# Mutating a minibinder against a Rhizobium DUF1476 protein

The target was a DUF1476 domain-containing protein from Rhizobium.

Target sequence: MADFRDRKKAMEDQYFQDAERTLKLKSRHDRLLAKWIAGLIGRDDVAGYADEITDARFKGGGDAGVLSKALADLQAAGHSISEQDVAAKMREFMVEAAEQL

Starting minibinder sequence: ERRRRRRERRERRMLRVIIRRVRREAKRERRRRPSRRRPYKELEKRLDKLLEALDNGESPDDIEKRLYRVVILLDFLDAGDDDAVRAYFPPA

This is the structural model for those sequences.
């Protein structure tokens, strides 16, 4: 009885640990990205901008939705930046986020 | 299909337990750190909405988004980026 309960709890903990790591990675990436873009477009409300990034991520596009929003916001603020450049920055932030975990 | 629904119910039950624990911790931190009262109050609000969404049986995609909003706010608080948090949640 005690062995079964302990094994069940250990399996449940491992499952949530993997999911928690994935969620922390994506959220850390989006925080770093939001801080970078907010600085370039003059947004003082970095956490508020991160909420907009979250909305873009969950509108069904995932990383592609985030990329599209980021590109549009940077270009609207007058930056000459390509989709490729934004994608490269996103890859850099993903690496940075992974290193910080 | 039946196995998937049982797994989903088990996952939601476990998530509720975790959310309630995090909410208790957020309330404690809000009292302990008065200068960060508003961000921690927002965190409690997001946790309450997530619990409500679980109770109402919202879709897995909606639940994931609400959880994401909790986790990214936690990441801002853990990072200690006071300018970013201050601009979003100005001092009282």
């Amino acid at each position: 009885m005690a062995d079964f309960r302990d094994r069940k709890k250990a399996m449940e903990d491992q499952y949530f640990q993997d999911a928690e790591r994935t969620l922390k990675l994506k959220s850390r990436h989006d925080r770093l990205l939001a801080k970078w873009i907010a600085g370039l477009i003059g947004r003082d409300d970095v956490a508020g901008y991160a909420d907009e990034i979250t909305d873009a991520r969950f509108k069904g596009g995932g990383d592609a939705g985030v990329l599209s929003k980021a590109l549009a916001d940077l270009q609207a603020a007058g930056h000459s930046i390509s989709e490729q450049d934004v994608a490269a920055k996103m890859r850099e932030f993903m690496v940075e986020a992974a290193e910080q975990l | 299909e039946r196995r998937r629904r049982r797994r989903e119910r088990r996952e939601r039950r476990m998530l509720r337990v975790i959310i309630r624990r995090v909410r208790r911790e957020a309330k404690r931190e809000r009292r302990r750190r008065p200068s960060r009262r508003r961000p921690y109050k927002e965190l409690e609000k997001r946790l309450d909405k997530l619990l409500e969404a679980l109770d109402n049986g919202e879709s897995p995609d909606d639940i994931e988004k609400r959880l994401y909003r909790v986790v990214i706010l936690l990441d801002f608080l853990d990072a200690g980026d006071d300018d970013a948090v201050r601009a979003y949640f100005p001092p009282a």

All structures and effects on binding described here were computed, not measured, and reflect how a predictive model judged each interface.

## Binder position 68 and the region around helix 4

The first mutant combined E11D and Y68N, and it ranked far lower than the starting design, which remained the baseline. In that design, E11 on binder helix 1 lay against target Y15 and hydrogen-bonded to it. Y68, on binder helix 3, rested among target K26, S27, T54, R57 and F58, with hydrogen bonds to D30 and the K26 backbone. The mutant could not be placed reliably on the target. Both mutations shortened a side chain, and losing the broad tyrosine ring may have cost more, but their effects could not be separated.

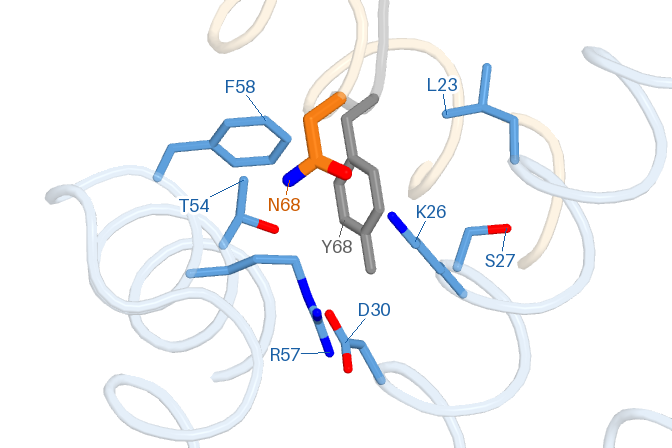
Y68N overlaid on the earlier design's pose near target K26, S27, D30, T54, R57 and F58, with the old side chain gray, the new one orange and target residues blue. Throughout, dashed lines are the polar contacts of just the one model drawn; a bond that most other predictions lack is treated as absent in the text.

A79P was predicted to bind far worse than the baseline. A79, at the end of binder helix 3, had only grazed target R31, yet with proline there the model found no convincing binding mode. So slight a contact does not explain the result. Proline restricts the backbone and lacks an amide hydrogen, so it may have distorted the end of the helix.

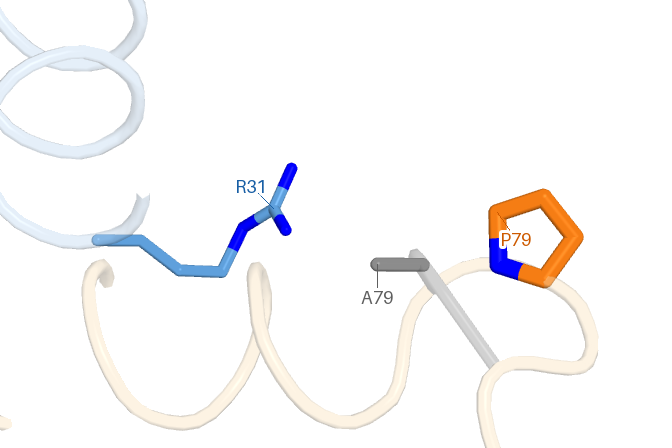
A79P overlaid on the earlier design's pose, beside target R31.

With A87Y, the ranking stayed about level, and the mutation was not kept. On binder helix 4, the alanine had touched target D44, and the tyrosine reached D45 as well. Nearby, binder A84 gained a backbone hydrogen bond to target A47, while binder M14 and K65 lost some packing elsewhere. Gains and losses may have cancelled, or a ring laid over exposed aspartates may simply have offered little.

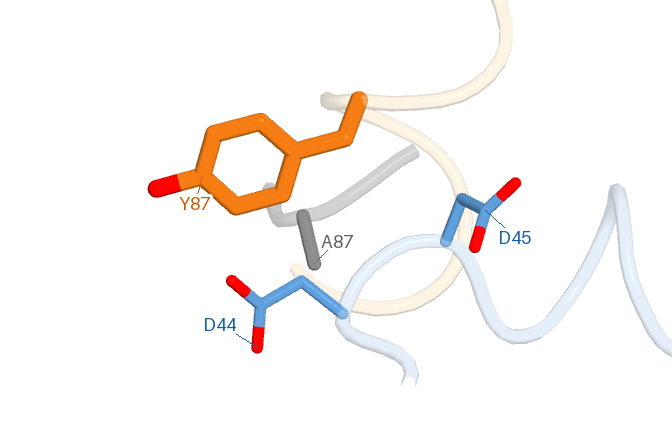
A87Y with target D44 and D45.

The pair L15P and F76E was predicted to stabilize the complex and became the new baseline. F76, on binder helix 3, had leaned on target R31, V46, A47 and A50. The glutamate traded that packing for salt bridges with target R31 and K35, a natural match for this basic patch. On binder helix 1, L15 had only brushed target F16, and the proline made no lasting contact.

The binder also settled differently. Its R10 now lay against target Y15 and F16 and its R13 paired with target E12, although its R46 lost a salt bridge to target D51. The gain could have come from the new charge, from removing the phenyl ring or from a proline-induced adjustment of helix 1.

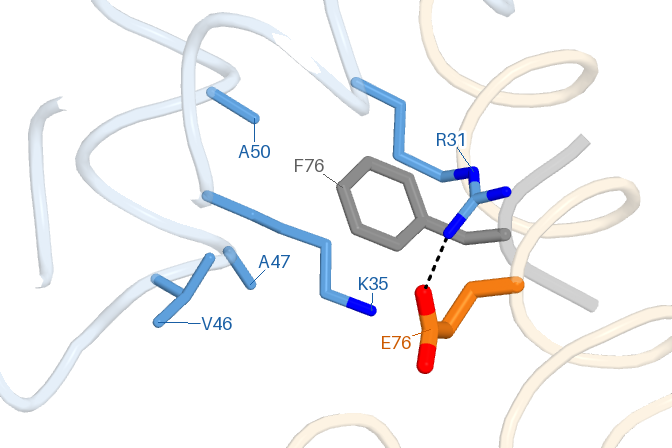
F76E with target R31, K35, V46, A47 and A50.

## The charges of helix 3 and the face of helix 1

E64K left predicted binding essentially unchanged and was set aside. Glutamate and lysine at this position on binder helix 3 both rested against target F58. Since reversing the charge made little difference, the contact probably relied on the methylene groups that the two side chains share.

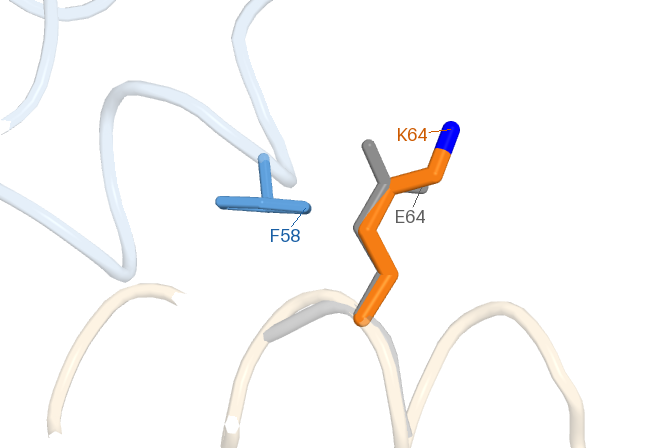
E64K beside target F58.

Together, V17W and D75W were predicted to destabilize the complex severely. V17 on binder helix 1 had sat against target F16, and D75 on helix 3 had formed salt bridges with target R28 and R31. No dependable placement emerged for the mutant. Tryptophan cannot balance the charge of those arginines, and its bulk may have crowded either site, so either mutation could have been responsible.

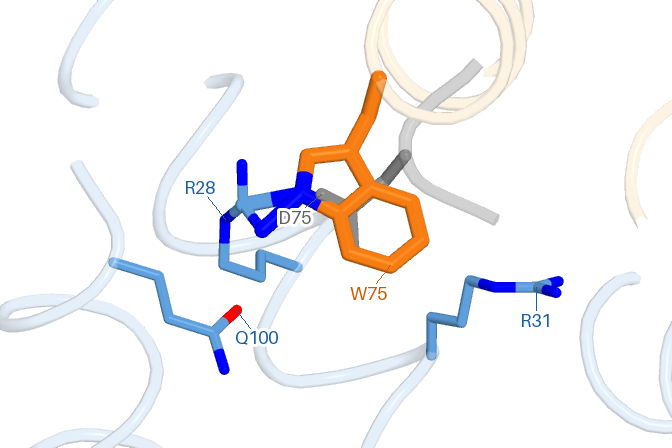
D75W with target R28, R31 and Q100.

The next mutant carried I18L, R21Y and K65E, and it ranked far below the baseline. On binder helix 1, I18 had nestled against target F16, A19 and E20, and R21 had formed a salt bridge with that same E20. Neither replacement kept a consistent hold on the target. On helix 3, K65 had paired with target D55, whereas the glutamate still touched target F58 but put a negative charge beside the aspartate.

The binder moved, and its R10 and R13 lost contacts too. Removing positive partners from these acidic target residues was a plausible cause, though the altered side-chain branching at position 18 may have contributed.

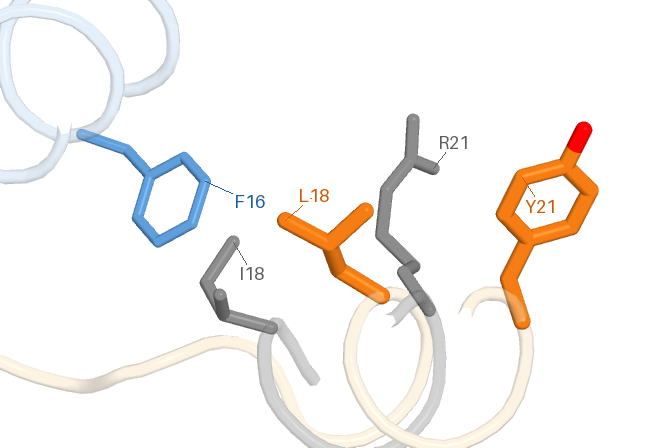
I18L and R21Y near target F16, with the old binder superimposed on the new pose.

Predicted binding was also far worse for V17F with E76R. The binder's new phenylalanine touched target D13 and Q17 in addition to F16, but binder R10 and I18 lost their packing against F16, as though the larger ring had displaced its neighbors. At position 76, arginine gave up the salt bridges to target R31 and K35 and lay against R31, bringing positive charge into an already basic patch. Both mutations were reasonable suspects.

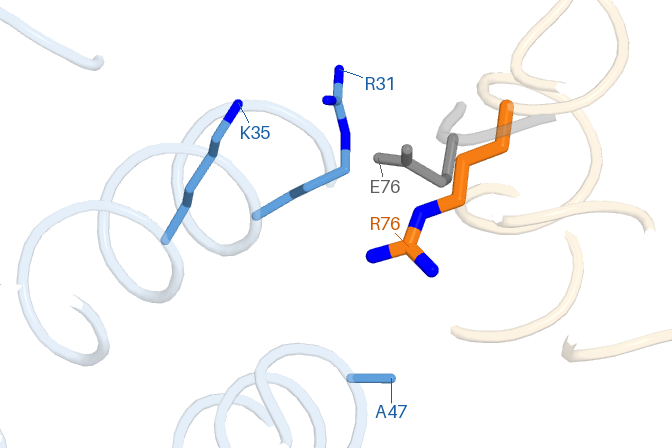
E76R with target R31, K35 and A47.

## Nonpolar contacts from target Y15 to L23

A mutant with R6N and L67T fell far down the ranking. R6 on binder helix 1 had been only marginally in touch with target K8, so the asparagine gave up little. L67 on helix 3 had made a hydrophobic contact with target L23, which the shorter, more polar threonine hardly reached. Binder R10, M14 and V71 also lost some packing. The leucine seemed the likelier source of the drop, perhaps because it helped position the surrounding side chains, but it was not changed alone in this mutant.

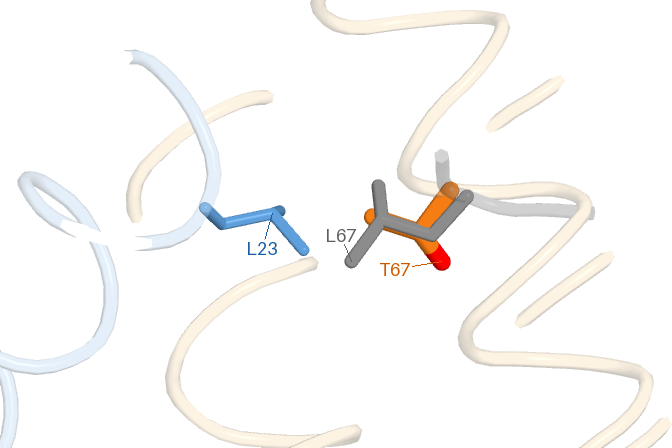
L67T beside target L23.

M14F and I18V, both on binder helix 1, were together predicted to bind worse than the baseline. Phenylalanine covered the same target residues as methionine had: Y15, F16 and A19. Valine, one carbon smaller than isoleucine, turned firm packing against target F16, A19 and E20 into glancing contact with F16, A19 and L23. Binder R10 and R13 lost contacts as well. This pattern suggested that position 18 needed more reach than valine offered.

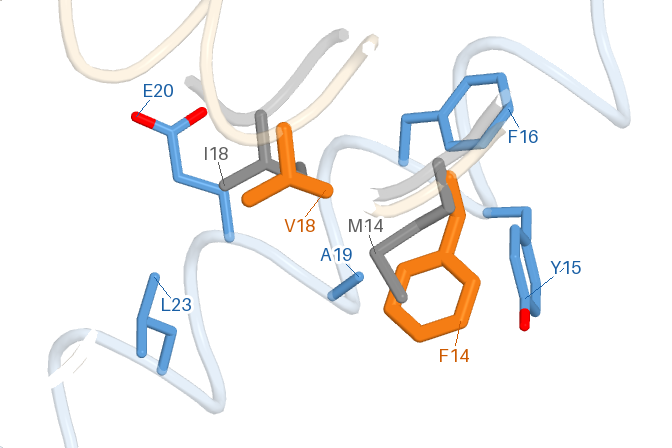
M14F and I18V with target Y15, F16, A19, E20 and L23.

On its own, V71Y was predicted to destabilize the complex. The valine on binder helix 3 had fitted against target L23, K24 and S27. Tyrosine kept L23 and K24, left S27 and extended to hydrogen-bond with target E20. Meanwhile, binder R10 and I18 lost their packing against target F16, and binder R69 lost target T54. The long, rigid side chain apparently disturbed more than its hydrogen bond could repay.

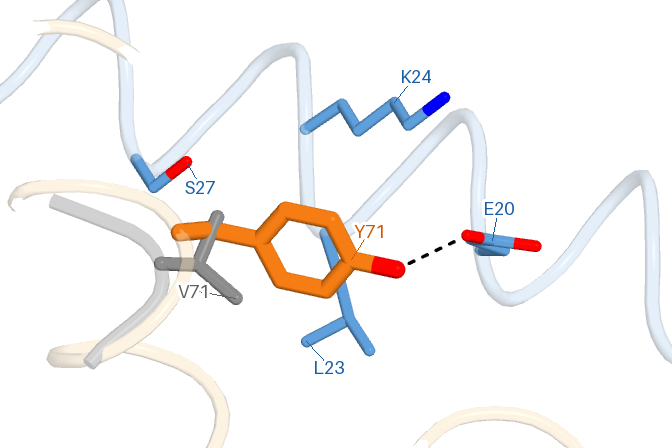
V71Y with target E20, L23, K24 and S27.

## The site between target S27 and F58, and its surroundings

Y68H ranked higher and joined L15P and F76E in the baseline. The binder's tyrosine had spanned target L23, K26, S27, D30, T54, R57 and F58. Histidine no longer reached L23 or R57, but it stayed against K26, S27, T54 and F58, kept a hydrogen bond to D30 and added hydrogen bonding to S27. Some helix 1 packing was lost. A compact ring with polar nitrogens seemed to suit this partly polar site better than a larger one, even though it covered less surface.

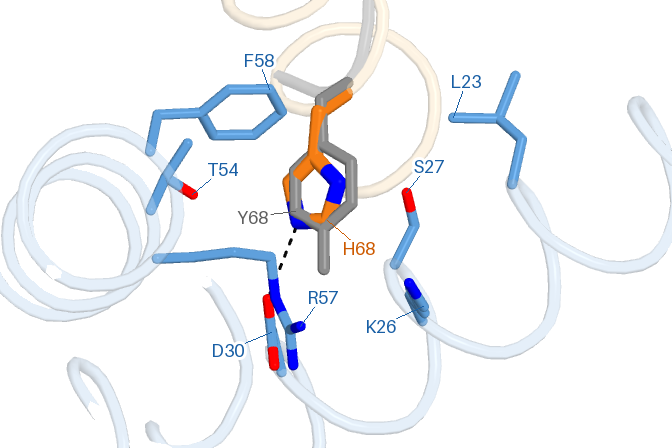
Y68H with target L23, K26, S27, D30, T54, R57 and F58.

Combining D61V with H68N gave a mutant that was predicted to bind worse. At position 61 on binder helix 3, both aspartate and valine merely skimmed target F58. The visible change was at position 68, where asparagine retained only F58 and lost the packing and hydrogen bonds around target S27 and D30. Both mutants containing N68 had now ranked lower. Each carried a second mutation, but together they suggested that a small polar group could not stand in for a ring.

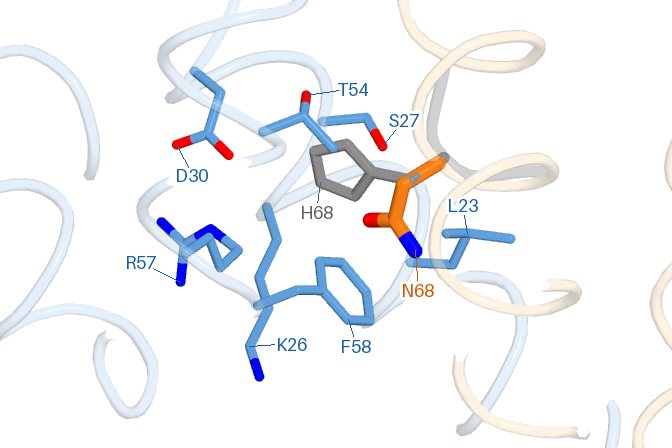
H68N with target K26, S27, D30, T54 and F58 among the surrounding residues.

R10F made no clear difference to the ranking and was not carried forward. In this baseline, R10 on binder helix 1 had no persistent target contact, whereas phenylalanine lay against target E12, Y15 and F16. The added aromatic packing looked reasonable, but at this edge of the interface it brought no predicted benefit.

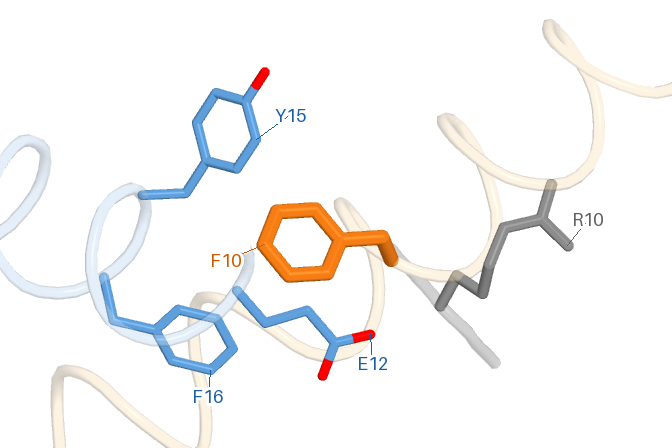
R10F with target E12, Y15 and F16.

L67F, by contrast, was predicted to bind far worse. Like the leucine, the phenylalanine touched target L23, but the binder changed position and its M14 and V17 lost their packing in the target's Y15 and F16 patch. A salt bridge regained between binder R46 and target D51 evidently did not compensate. Taken with the threonine mutant, this suggested that position 67 needed a particular size and shape, possibly to let helices 1 and 3 meet the target together.

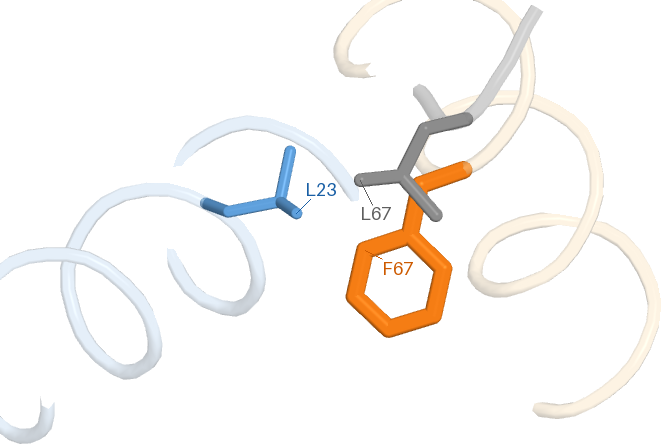
L67F beside target L23.

## Along helix 3 and back to helix 1

R69K, V71L and E76G, all on binder helix 3, were jointly predicted to stabilize the complex, and all entered the baseline. Lysine kept the arginine's packing against target D51 and T54 but moved the salt bridge from D51 to D55. Leucine, more flexible than the tyrosine tried earlier, held target L23 and K24 while letting go of S27. Glycine gave up the salt bridges to target R31 and K35 and scarcely met R31.

Elsewhere, binder I72 gained target A50, and binder R10 and M14 regained Y15 and A19, respectively. Binder L67 lost target L23, and H68 lost its hydrogen bonding to target S27. No single mutation could be credited, but the glutamate's salt bridges had proved dispensable in this combination. Avoiding bulk or positive charge at position 76 may have mattered more than supplying an acid.

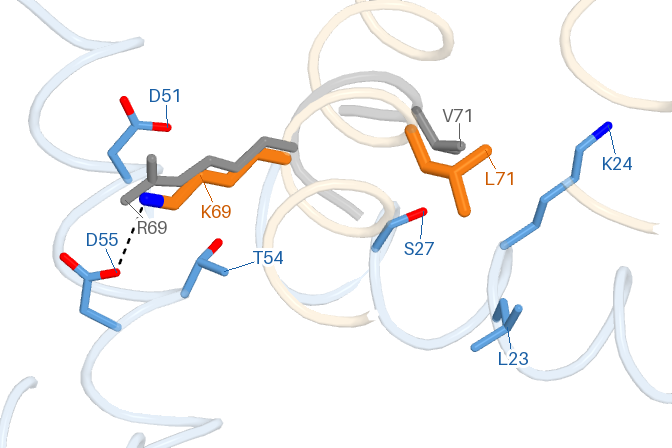
R69K and V71L with target L23, K24, S27, D51, T54 and D55.

M14F, now made alone, ranked about even with the baseline and was not adopted. The ring again matched the methionine's contacts with target Y15, F16 and A19, while binder R10 and I18 each lost a little packing. Either hydrophobic residue appeared acceptable. This pointed to I18V as the costly part of the earlier pair, although the baseline had changed since then.

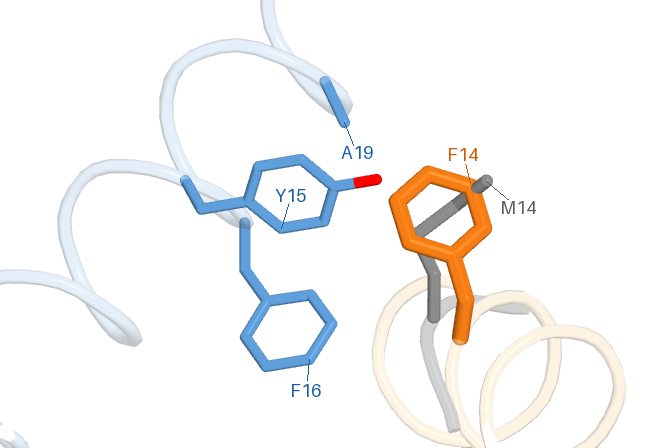
M14F with target Y15, F16 and A19.

## The whole interface

The best design carried L15P, Y68H, R69K, V71L and F76G. It ranked far higher than the starting design, and its interface was predicted with confidence.

Final sequence: ERRRRRRERRERRMPRVIIRRVRREAKRERRRRPSRRRPYKELEKRLDKLLEALDNGESPDDIEKRLHKVLILLDGLDAGDDDAVRAYFPPA

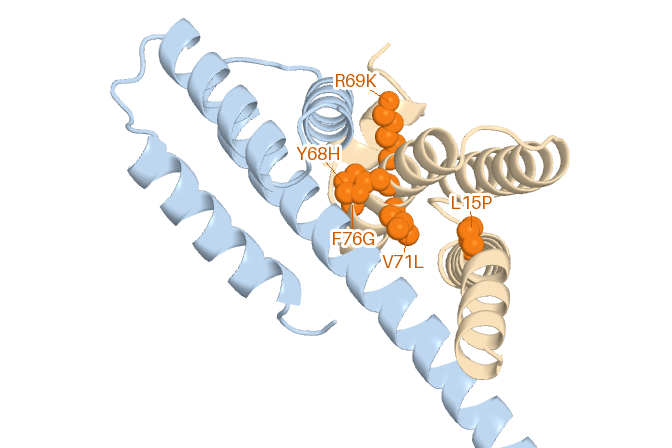
The final complex, with the target pale blue, the binder pale orange and side chains that differ from the start shown as orange spheres.

The predictions favored a binder that covered the target's nonpolar stretch from Y15 to L23 with well-fitted hydrophobic side chains: methionine or phenylalanine at binder position 14, valine at 17, isoleucine at 18 and leucine at 71. Leucine was also preferred at 67, even though its direct contact faded. Position 68 did best with a compact polar ring that lay between target S27 and F58 and hydrogen-bonded to D30.

Around this core, the best design matched the target's charges. Binder R13 and R21 met target E12 and E20, binder K65 and K69 met target D55, and binder D75, D81 and D83 faced the basic patch of target R28, R31 and K35. Positions 10, 64 and 87 tolerated the mutations tried but gained nothing from them.

The clearest things to avoid, each tested alone, were phenylalanine at 67, tyrosine at 71 and proline at 79. Combined mutants also cautioned against aromatic bulk at 17 or 75, a shorter side chain at 18 or 67, asparagine at 68, an acid at 65 and arginine at 76.